Scientist: The target is a bacterial HIT domain-containing protein: MTCIFCQILARELPGEILYEDEDLGVIRDVNPEAPVHLLIIPKRHFDSMNSLDEKTAQIAAKMFLAAKKMAEAHGIQSGYKVLINNGMGAGQQVRHLHMHLMGGWERRQGRR

The starting binder is an antibody Fv: VH: QVQLQQSGPELEKPGASVKISCKASGYTFTGYYINWVKQSHGKSLEWIGLIDPKNGATSYNQKFRGKATLTVDKSSSTAYMDLLSLTSEDSAVYFCAREDKTKHNFDYWGSGTPVTVSS VL: DIELTQSPAIMSASPGEKVTMTCSASSSVYAVHWYQQKSGTSPKRWIYDTSKLASGVPGRFSGSGSGNSYSLTISSVEAEDDATYYCQQSVFYPLTFGSGTKVEIK

The predicted pose of the binder on its target:
């Protein structure tokens, strides 16, 4: 299995899974850009949002709900960003759909 | 039964453009990516980019942006690569290759299209 | 960009010898694929996901490795193994290939 996120969620590679259900898992970003920087990752492999269709699009709703839950669990519910870099031209490096959840800047004025 | 049949050798002048075709058969064309790879005379393989035939979405190696343009024609199950403003450095063999959208390896390669740019 | 360095660039072997070639990545890639190319032909998928043999690949071939260090081994080379072998990573954009190991059978 080539995909790093598939391997982590299948326990084929080491990784701390912070949250997991039938449909997705949540891990920390190893190169954080915020005090809290999590990755929300479908267990089913989609290369990007371009791989979704009407039958599979409901994963996006589950990813948004997971972001809300994880923001609360990590104390950033008062202000957080969610971001999907969709496609290589938008900075996607890992070829598996994932949502960045970022927050915790309140102690560091001037961060984006 | 999977086949990627590429167009034949090209001999071109500097500054010209060329359009290379890659006709797919034996599988569902929109189910796989088509990648393009450059092999300069006995040297390593360079990834040019890929296209998703389902929706036309492309990813390009930065080195080939502005040089290569990838397109598909779904009705003929054919992928195309246009090379613009040819120089002698573009002389190479160009391959198309099929990639599974989840396994990310190139399971079938085209026959290759030699391009020679005269000096 | 992840650079893949293959070693050796060229090797010579007699039938029956064990050969090993390496693919070293500039940062961890978690999987590599190997392609065999004979002179004047297209590459063929040979080993994928580090260790899985493509259909029709003889059992004398094996692949191994993790992180940034991978290898392809031929336990007992045969004349038909005369080819160039390329490693590839496709985990991260842009996709990259190694420079190849040319195996010459005496």
């Amino acid at each position: 299995m080539t995909c790093i996120f598939c391997q982590i969620l299948a326990r084929e590679l080491p990784g701390e899974i912070l949250y997991e259900d039938e449909d997705l898992g949540v891990i920390r970003d190893v190169n954080p850009e915020a005090p809290v920087h999590l990755l929300i990752i479908p267990k089913r492999h989609f290369d990007s949002m371009n791989s979704l269709d009407e039958k599979t699009a409901q994963i996006a709703a589950k990813m948004f709900l997971a972001a809300k839950k994880m923001a609360e669990a990590h104390g950033i519910q008062s202000g957080y960003k969610v971001l999907i870099n969709n496609g290589m031209g938008a900075g996607q490096q890992v070829r598996h759909l994932h949502m960045h959840l970022m927050g915790g800047w309140e102690r560091r004025q001037g961060r984006r | 039964q999977v086949q990627l049949q590429q167009s034949g050798p090209e001999l071109e002048k500097p500054g010209a453009s060329v359009k290379i075709s890659c006709k797919a058969s034996g599988y569902t064309f929109t189910g796989y990516y088509i990648n393009w790879v450059k092999q300069s005379h006995g040297k390593s393989l360079e990834w040019i980019g890929l296209i998703d035939p389902k929706n036309g979405a492309t990813s390009y190696n930065q080195k080939f942006r502005g040089k290569a343009t990838l397109t598909v024609d779904k009705s003929s199950s054919t992928a195309y690569m246009d090379l613009l403003s040819l120089t002698s450095e573009d002389s190479a063999v160009y391959f198309c290759a099929r990639e599974d959208k989840t396994k990310h390896n190139f399971d079938y390669w085209g026959s290759g299209t030699p391009v020679t740019v005269s000096s | 960009d992840i650079e893949l360095t293959q070693s050796p660039a060229i090797m010579s072997a007699s039938p029956g010898e064990k050969v090993t070639m390496t693919c070293s990545a500039s940062s961890s890639v978690y999987a590599v694929h190997w392609y065999q190319q004979k002179s004047g032909t297209s590459p063929k998928r040979w080993i994928y996901d580090t260790s899985k043999l493509a259909s029709g690949v003889p059992g004398r071939f094996s692949g191994s490795g993790s992180g940034n260090s991978y290898s392809l081994t031929i336990s007992s080379v045969e004349a038909e193994d005369d080819a160039t072998y390329y490693c590839q990573q496709s985990v991260f954009y842009p996709l990259t290939f190694g420079s190849g190991t040319k195996v010459e059978i005496k």

Where does it sit?

Colleague: Mostly on target loops: the N-terminus, His45 and Asp47, and the stretch from Met88 to Arg95. Numbering runs sequentially along each chain, VH and VL included. Every structure and outcome here is computed, not measured.

Scientist: In the first trial, what is VH K54G/K103E with VL K52N likely to do to binding?

Colleague: Likely diminish it. VH Lys103 in CDR-H3 has a backbone hydrogen bond to target Thr2, VL Lys52 only grazes target Met1, and VH Lys54 has no steady contact. The variant finds no reliable pose, and no single edit can be blamed. The start remains the incumbent.

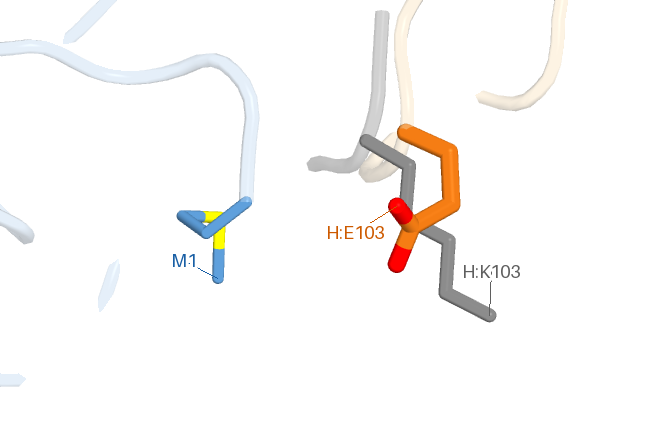
VH K103E near target Met1, with the old side chain gray, the new one orange and target residues blue. Here and below, any dashes link polar atoms that lie close in one sampled model; only those that persist from model to model count as bonds in the text.

Scientist: Would VL D49N/S90I/V91I bind less well than the incumbent?

Colleague: Yes, far less well, by prediction. VL Asp49 hydrogen-bonds to target Met1 and Thr2, the VL Ser90 backbone bonds to target Arg95, and VL Val91 rests against target Thr2 and Ile4. With a charge removed and bulk added together, no dependable pose emerges.

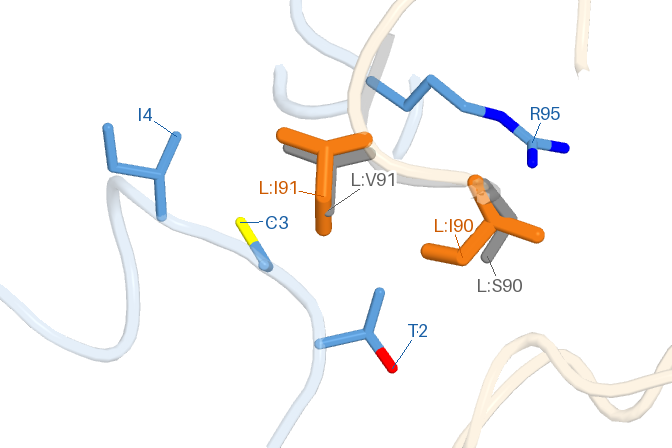
VL S90I/V91I laid onto the incumbent's pose, with target Thr2, Ile4 and Arg95.

Scientist: What is the net effect of VH Y33R?

Colleague: A large predicted loss in binding. This CDR-H1 tyrosine lies against target Asp47 and hydrogen-bonds to it. Arginine might seem a natural partner for aspartate, but the pose becomes uncertain, perhaps because it brings positive charge near target Arg95.

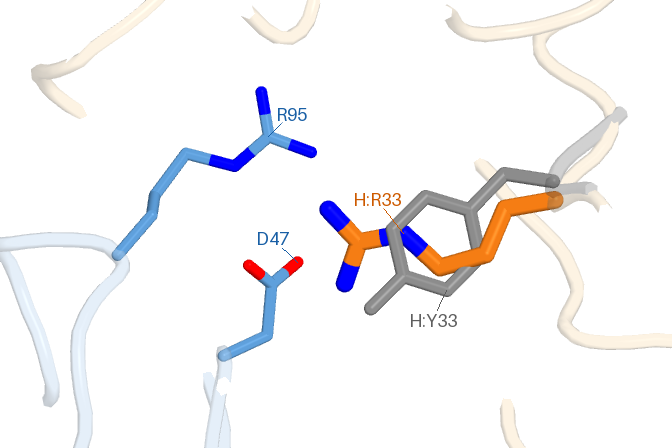
VH Y33R laid onto the incumbent's pose, with target Asp47 and Arg95.

Scientist: VL S90W: keep or toss?

Colleague: Toss; modelled binding worsens sharply, with no settled pose. This CDR-L3 serine bonds to target Arg95 through its backbone, which tryptophan also has, so I suspect the large ring does not fit.

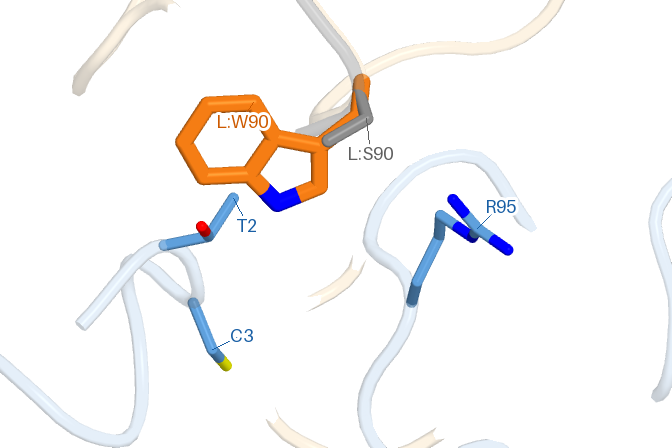
VL S90W laid onto the incumbent's pose, with target Thr2, Cys3 and Arg95.

Scientist: What happens when the binder carries VL S90I alone?

Colleague: Binding probably deteriorates greatly. Again no reliable pose forms, so even a branched side chain seems too much beside target Arg95. This edit could by itself account for the earlier VL triple's result.

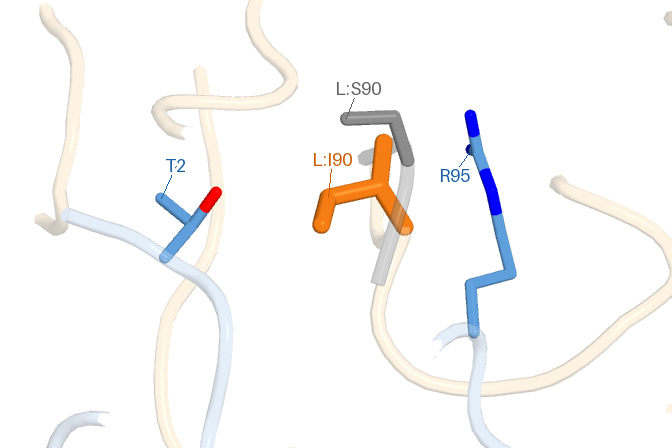
VL S90I with target Thr2 and Arg95.

Scientist: Is VL D49L deleterious to binding?

Colleague: Yes, severely so in the predictions. The CDR-L2 aspartate hydrogen-bonds to target Thr2 and the Met1 backbone. Leucine is similar in size, but its side chain cannot accept hydrogen bonds, which may be why no convincing pose remains.

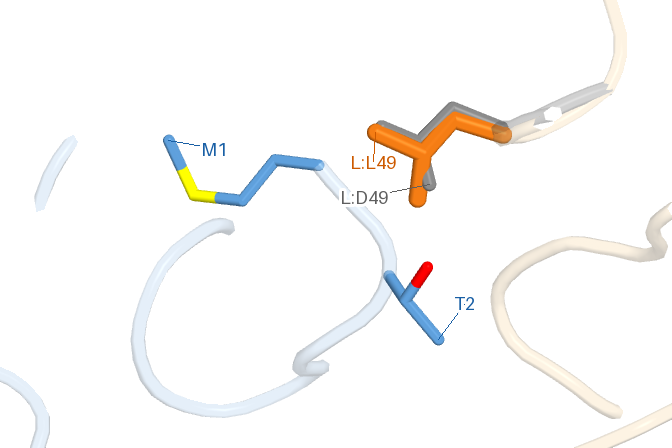
VL D49L laid onto the incumbent's pose, with target Met1 and Thr2.

Scientist: What is VL L95F likely to do?

Colleague: Likely diminish binding a great deal. The CDR-L3 leucine sits against target Arg95, which forms a salt bridge with VH Glu99. Phenylalanine leaves the pose unresolved, possibly by crowding that arginine.

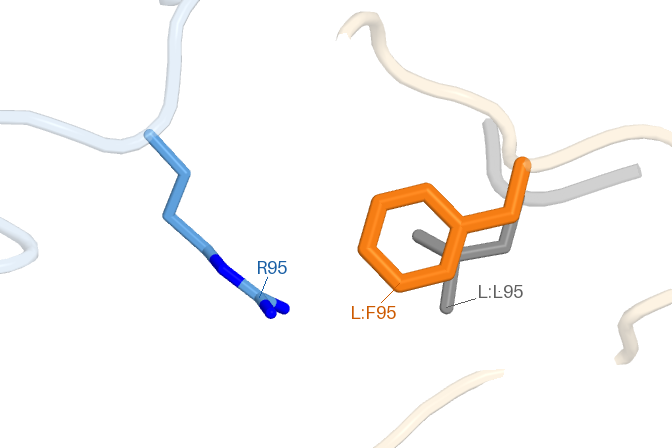
VL L95F with target Arg95.

Scientist: Would VL Y30T bind less well than the incumbent?

Colleague: No, it is predicted to bind better, and becomes the incumbent. The CDR-L1 tyrosine leans on target Ile4 and Leu13. Threonine gives up Leu13 but keeps Ile4, hydrogen-bonds to the target Thr2 backbone, and meets target Gln7 through both packing and its own backbone. VL Tyr93 also gains contact with target Gln93. A short polar side chain seems to fit more closely here.

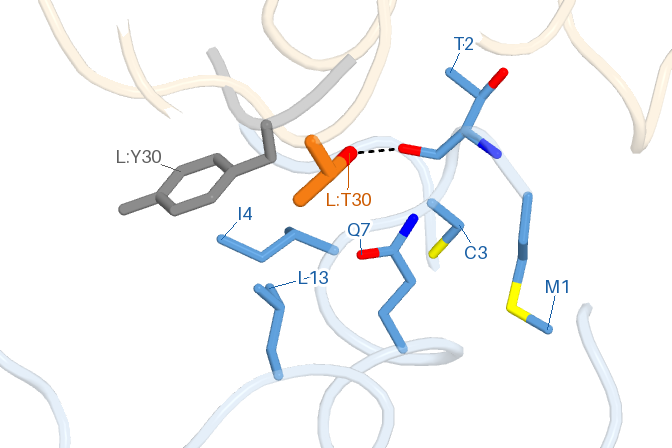
VL Y30T with target Thr2, Ile4, Gln7 and Leu13.

Scientist: And the net effect of then making VL T30Q?

Colleague: A large computed loss in binding. Glutamine touches target Ile4, Gln7 and Leu13, but the hydrogen bonds to Thr2 and Gln7 disappear. Polarity evidently isn't enough; the longer side chain probably misplaces its polar group.

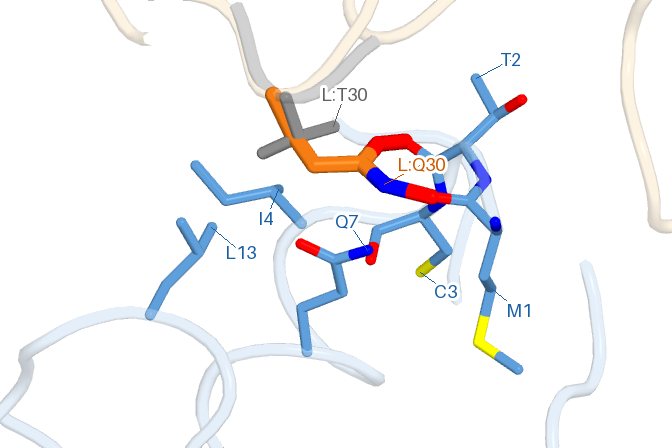
VL T30Q with target Thr2, Ile4, Gln7 and Leu13.

Scientist: VL T30F: keep or toss?

Colleague: Toss; expected binding falls steeply, and no trustworthy pose appears. Phenylalanine lacks the hydroxyl that could bond to target Thr2. The similarly large tyrosine does hold a pose, so size alone cannot explain this.

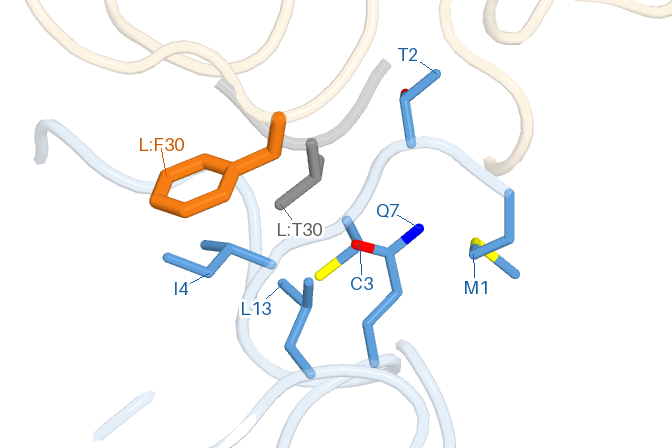
VL T30F with target Thr2, Ile4, Gln7 and Leu13.

Scientist: What happens with VH N55M?

Colleague: Binding probably improves, making this the new incumbent. The CDR-H2 asparagine hardly reaches target Asn50, whereas the longer, flexible methionine settles against it. That plausibly outweighs VL Val91 losing contact with target Thr2.

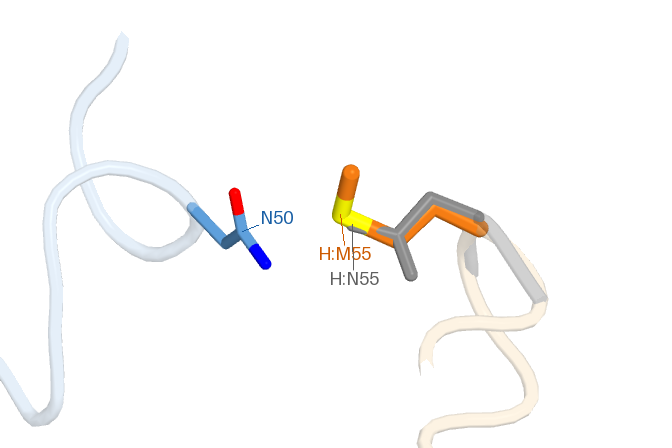
VH N55M with target Asn50.

Scientist: Is VL Y93N deleterious?

Colleague: Yes, strongly, as modelled. This CDR-L3 tyrosine lies against target Met88, Gln93 and Arg95, and hydrogen-bonds to Arg95. Asparagine keeps Met88 and a backbone pairing with Gln93, and adds a bond to the target Gln92 backbone, but loses Arg95 and the Gln93 packing. The backbone bonds from VH Lys103 and VL Ser90 also go. Asparagine is probably too short to cover this loop.

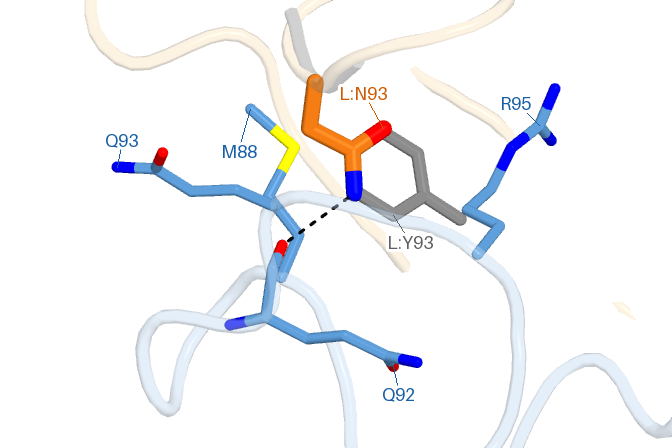
VL Y93N with target Met88, Gln92, Gln93 and Arg95.

Scientist: What is VH K103E likely to do on its own?

Colleague: Likely nothing, so the incumbent stays. The hydrogen bond to target Thr2 survives, and since it uses the binder's backbone, side-chain charge seems to matter little.

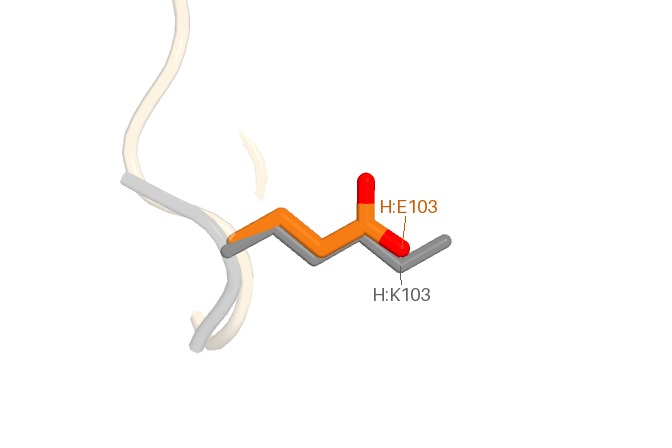
VH K103E, with no target residue close enough to be drawn.

Scientist: Would VH Y33F with VL Y93I/L95V bind less well?

Colleague: Yes, much less well, by prediction. VH Tyr33 loses the hydroxyl it can offer target Asp47, while both VL side chains against target Arg95 shrink. No firm pose results, and the edits' effects cannot be separated.

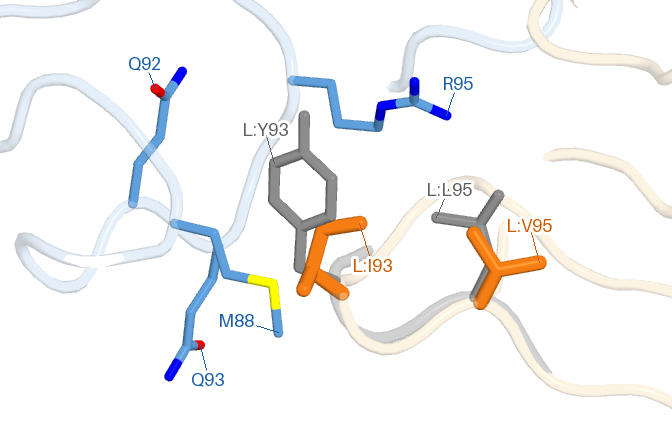
VL Y93I/L95V laid onto the incumbent's pose, with target Met88, Gln93 and Arg95.

Scientist: What is the net effect of VH S59D with VL K52N/Y93M?

Colleague: A predicted gain in binding, and all three edits enter the incumbent. In CDR-H2, VH Asp59 keeps serine's contact with target Met88 and adds a hydrogen bond to its backbone. VL Met93 retains tyrosine's packing against target Met88, Gln93 and Arg95, and the Gln93 backbone pairing. The hydrogen bonds to Arg95 from VL Tyr93 and Ser90 are lost, so they appear dispensable. VL position 52 has no steady contact before or after. No edit can take sole credit.

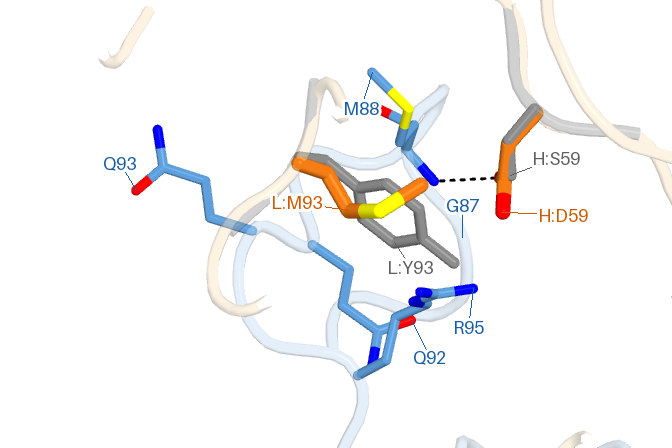
VL Y93M and VH S59D with target Met88, Gln93 and Arg95.

Scientist: VH Y33F/L50Y with VL A31M: keep or toss?

Colleague: Toss; predicted binding is far worse. VH Phe33 still touches target Asp47 but loses the hydrogen bond, as does VH His104. VH Tyr50 supplies one instead and presses on target Arg95, which leucine only brushes. VL Met31 turns a glancing contact with target Thr2 into a steady one. Other contacts form too, but VH Met55 leaves target Asn50 and VH Thr102 leaves target His45. Disruption around Asp47 may be the cost, though no edit is isolated.

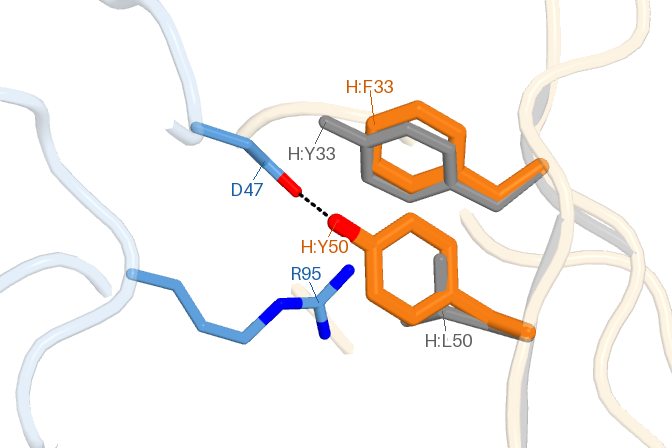
VH Y33F/L50Y with the old binder laid onto the new pose, beside target Asp47 and Arg95.

Scientist: Which design comes out best overall?

Colleague: The one with VH N55M/S59D and VL Y30T/K52N/Y93M, predicted to bind far better than the start, with a confidently modelled interface: VH: QVQLQQSGPELEKPGASVKISCKASGYTFTGYYINWVKQSHGKSLEWIGLIDPKMGATDYNQKFRGKATLTVDKSSSTAYMDLLSLTSEDSAVYFCAREDKTKHNFDYWGSGTPVTVSS VL: DIELTQSPAIMSASPGEKVTMTCSASSSVTAVHWYQQKSGTSPKRWIYDTSNLASGVPGRFSGSGSGNSYSLTISSVEAEDDATYYCQQSVFMPLTFGSGTKVEIK

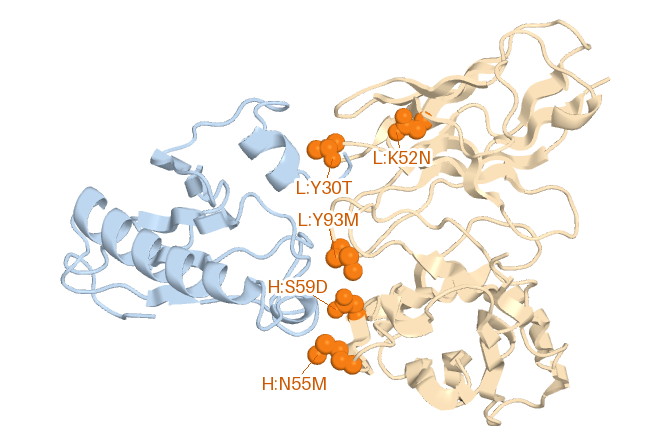
The final complex, target pale blue and binder pale orange, with side chains that differ from the start as orange spheres.

Scientist: So what does this target want from a binder?

Colleague: At its N-terminus, the predictions favor short hydrogen-bonding side chains, VL Thr30 and Asp49. At target Asp47 they favor keeping VH Tyr33 and His104 as hydrogen-bond partners, and at target Arg95, the VH Glu99 salt bridge. Flexible methionines suit VH 55, against target Asn50, and VL 93, across the target's Met88 to Arg95 loop, where VH Asp59 bonds to the backbone. The evidence for those last two comes only from a combined trial.

VH 103 tolerates either charge. The predictions disfavor added bulk at VL 90 and 95, leucine at VL 49, glutamine or phenylalanine at VL 30, asparagine at VL 93, and arginine at VH 33.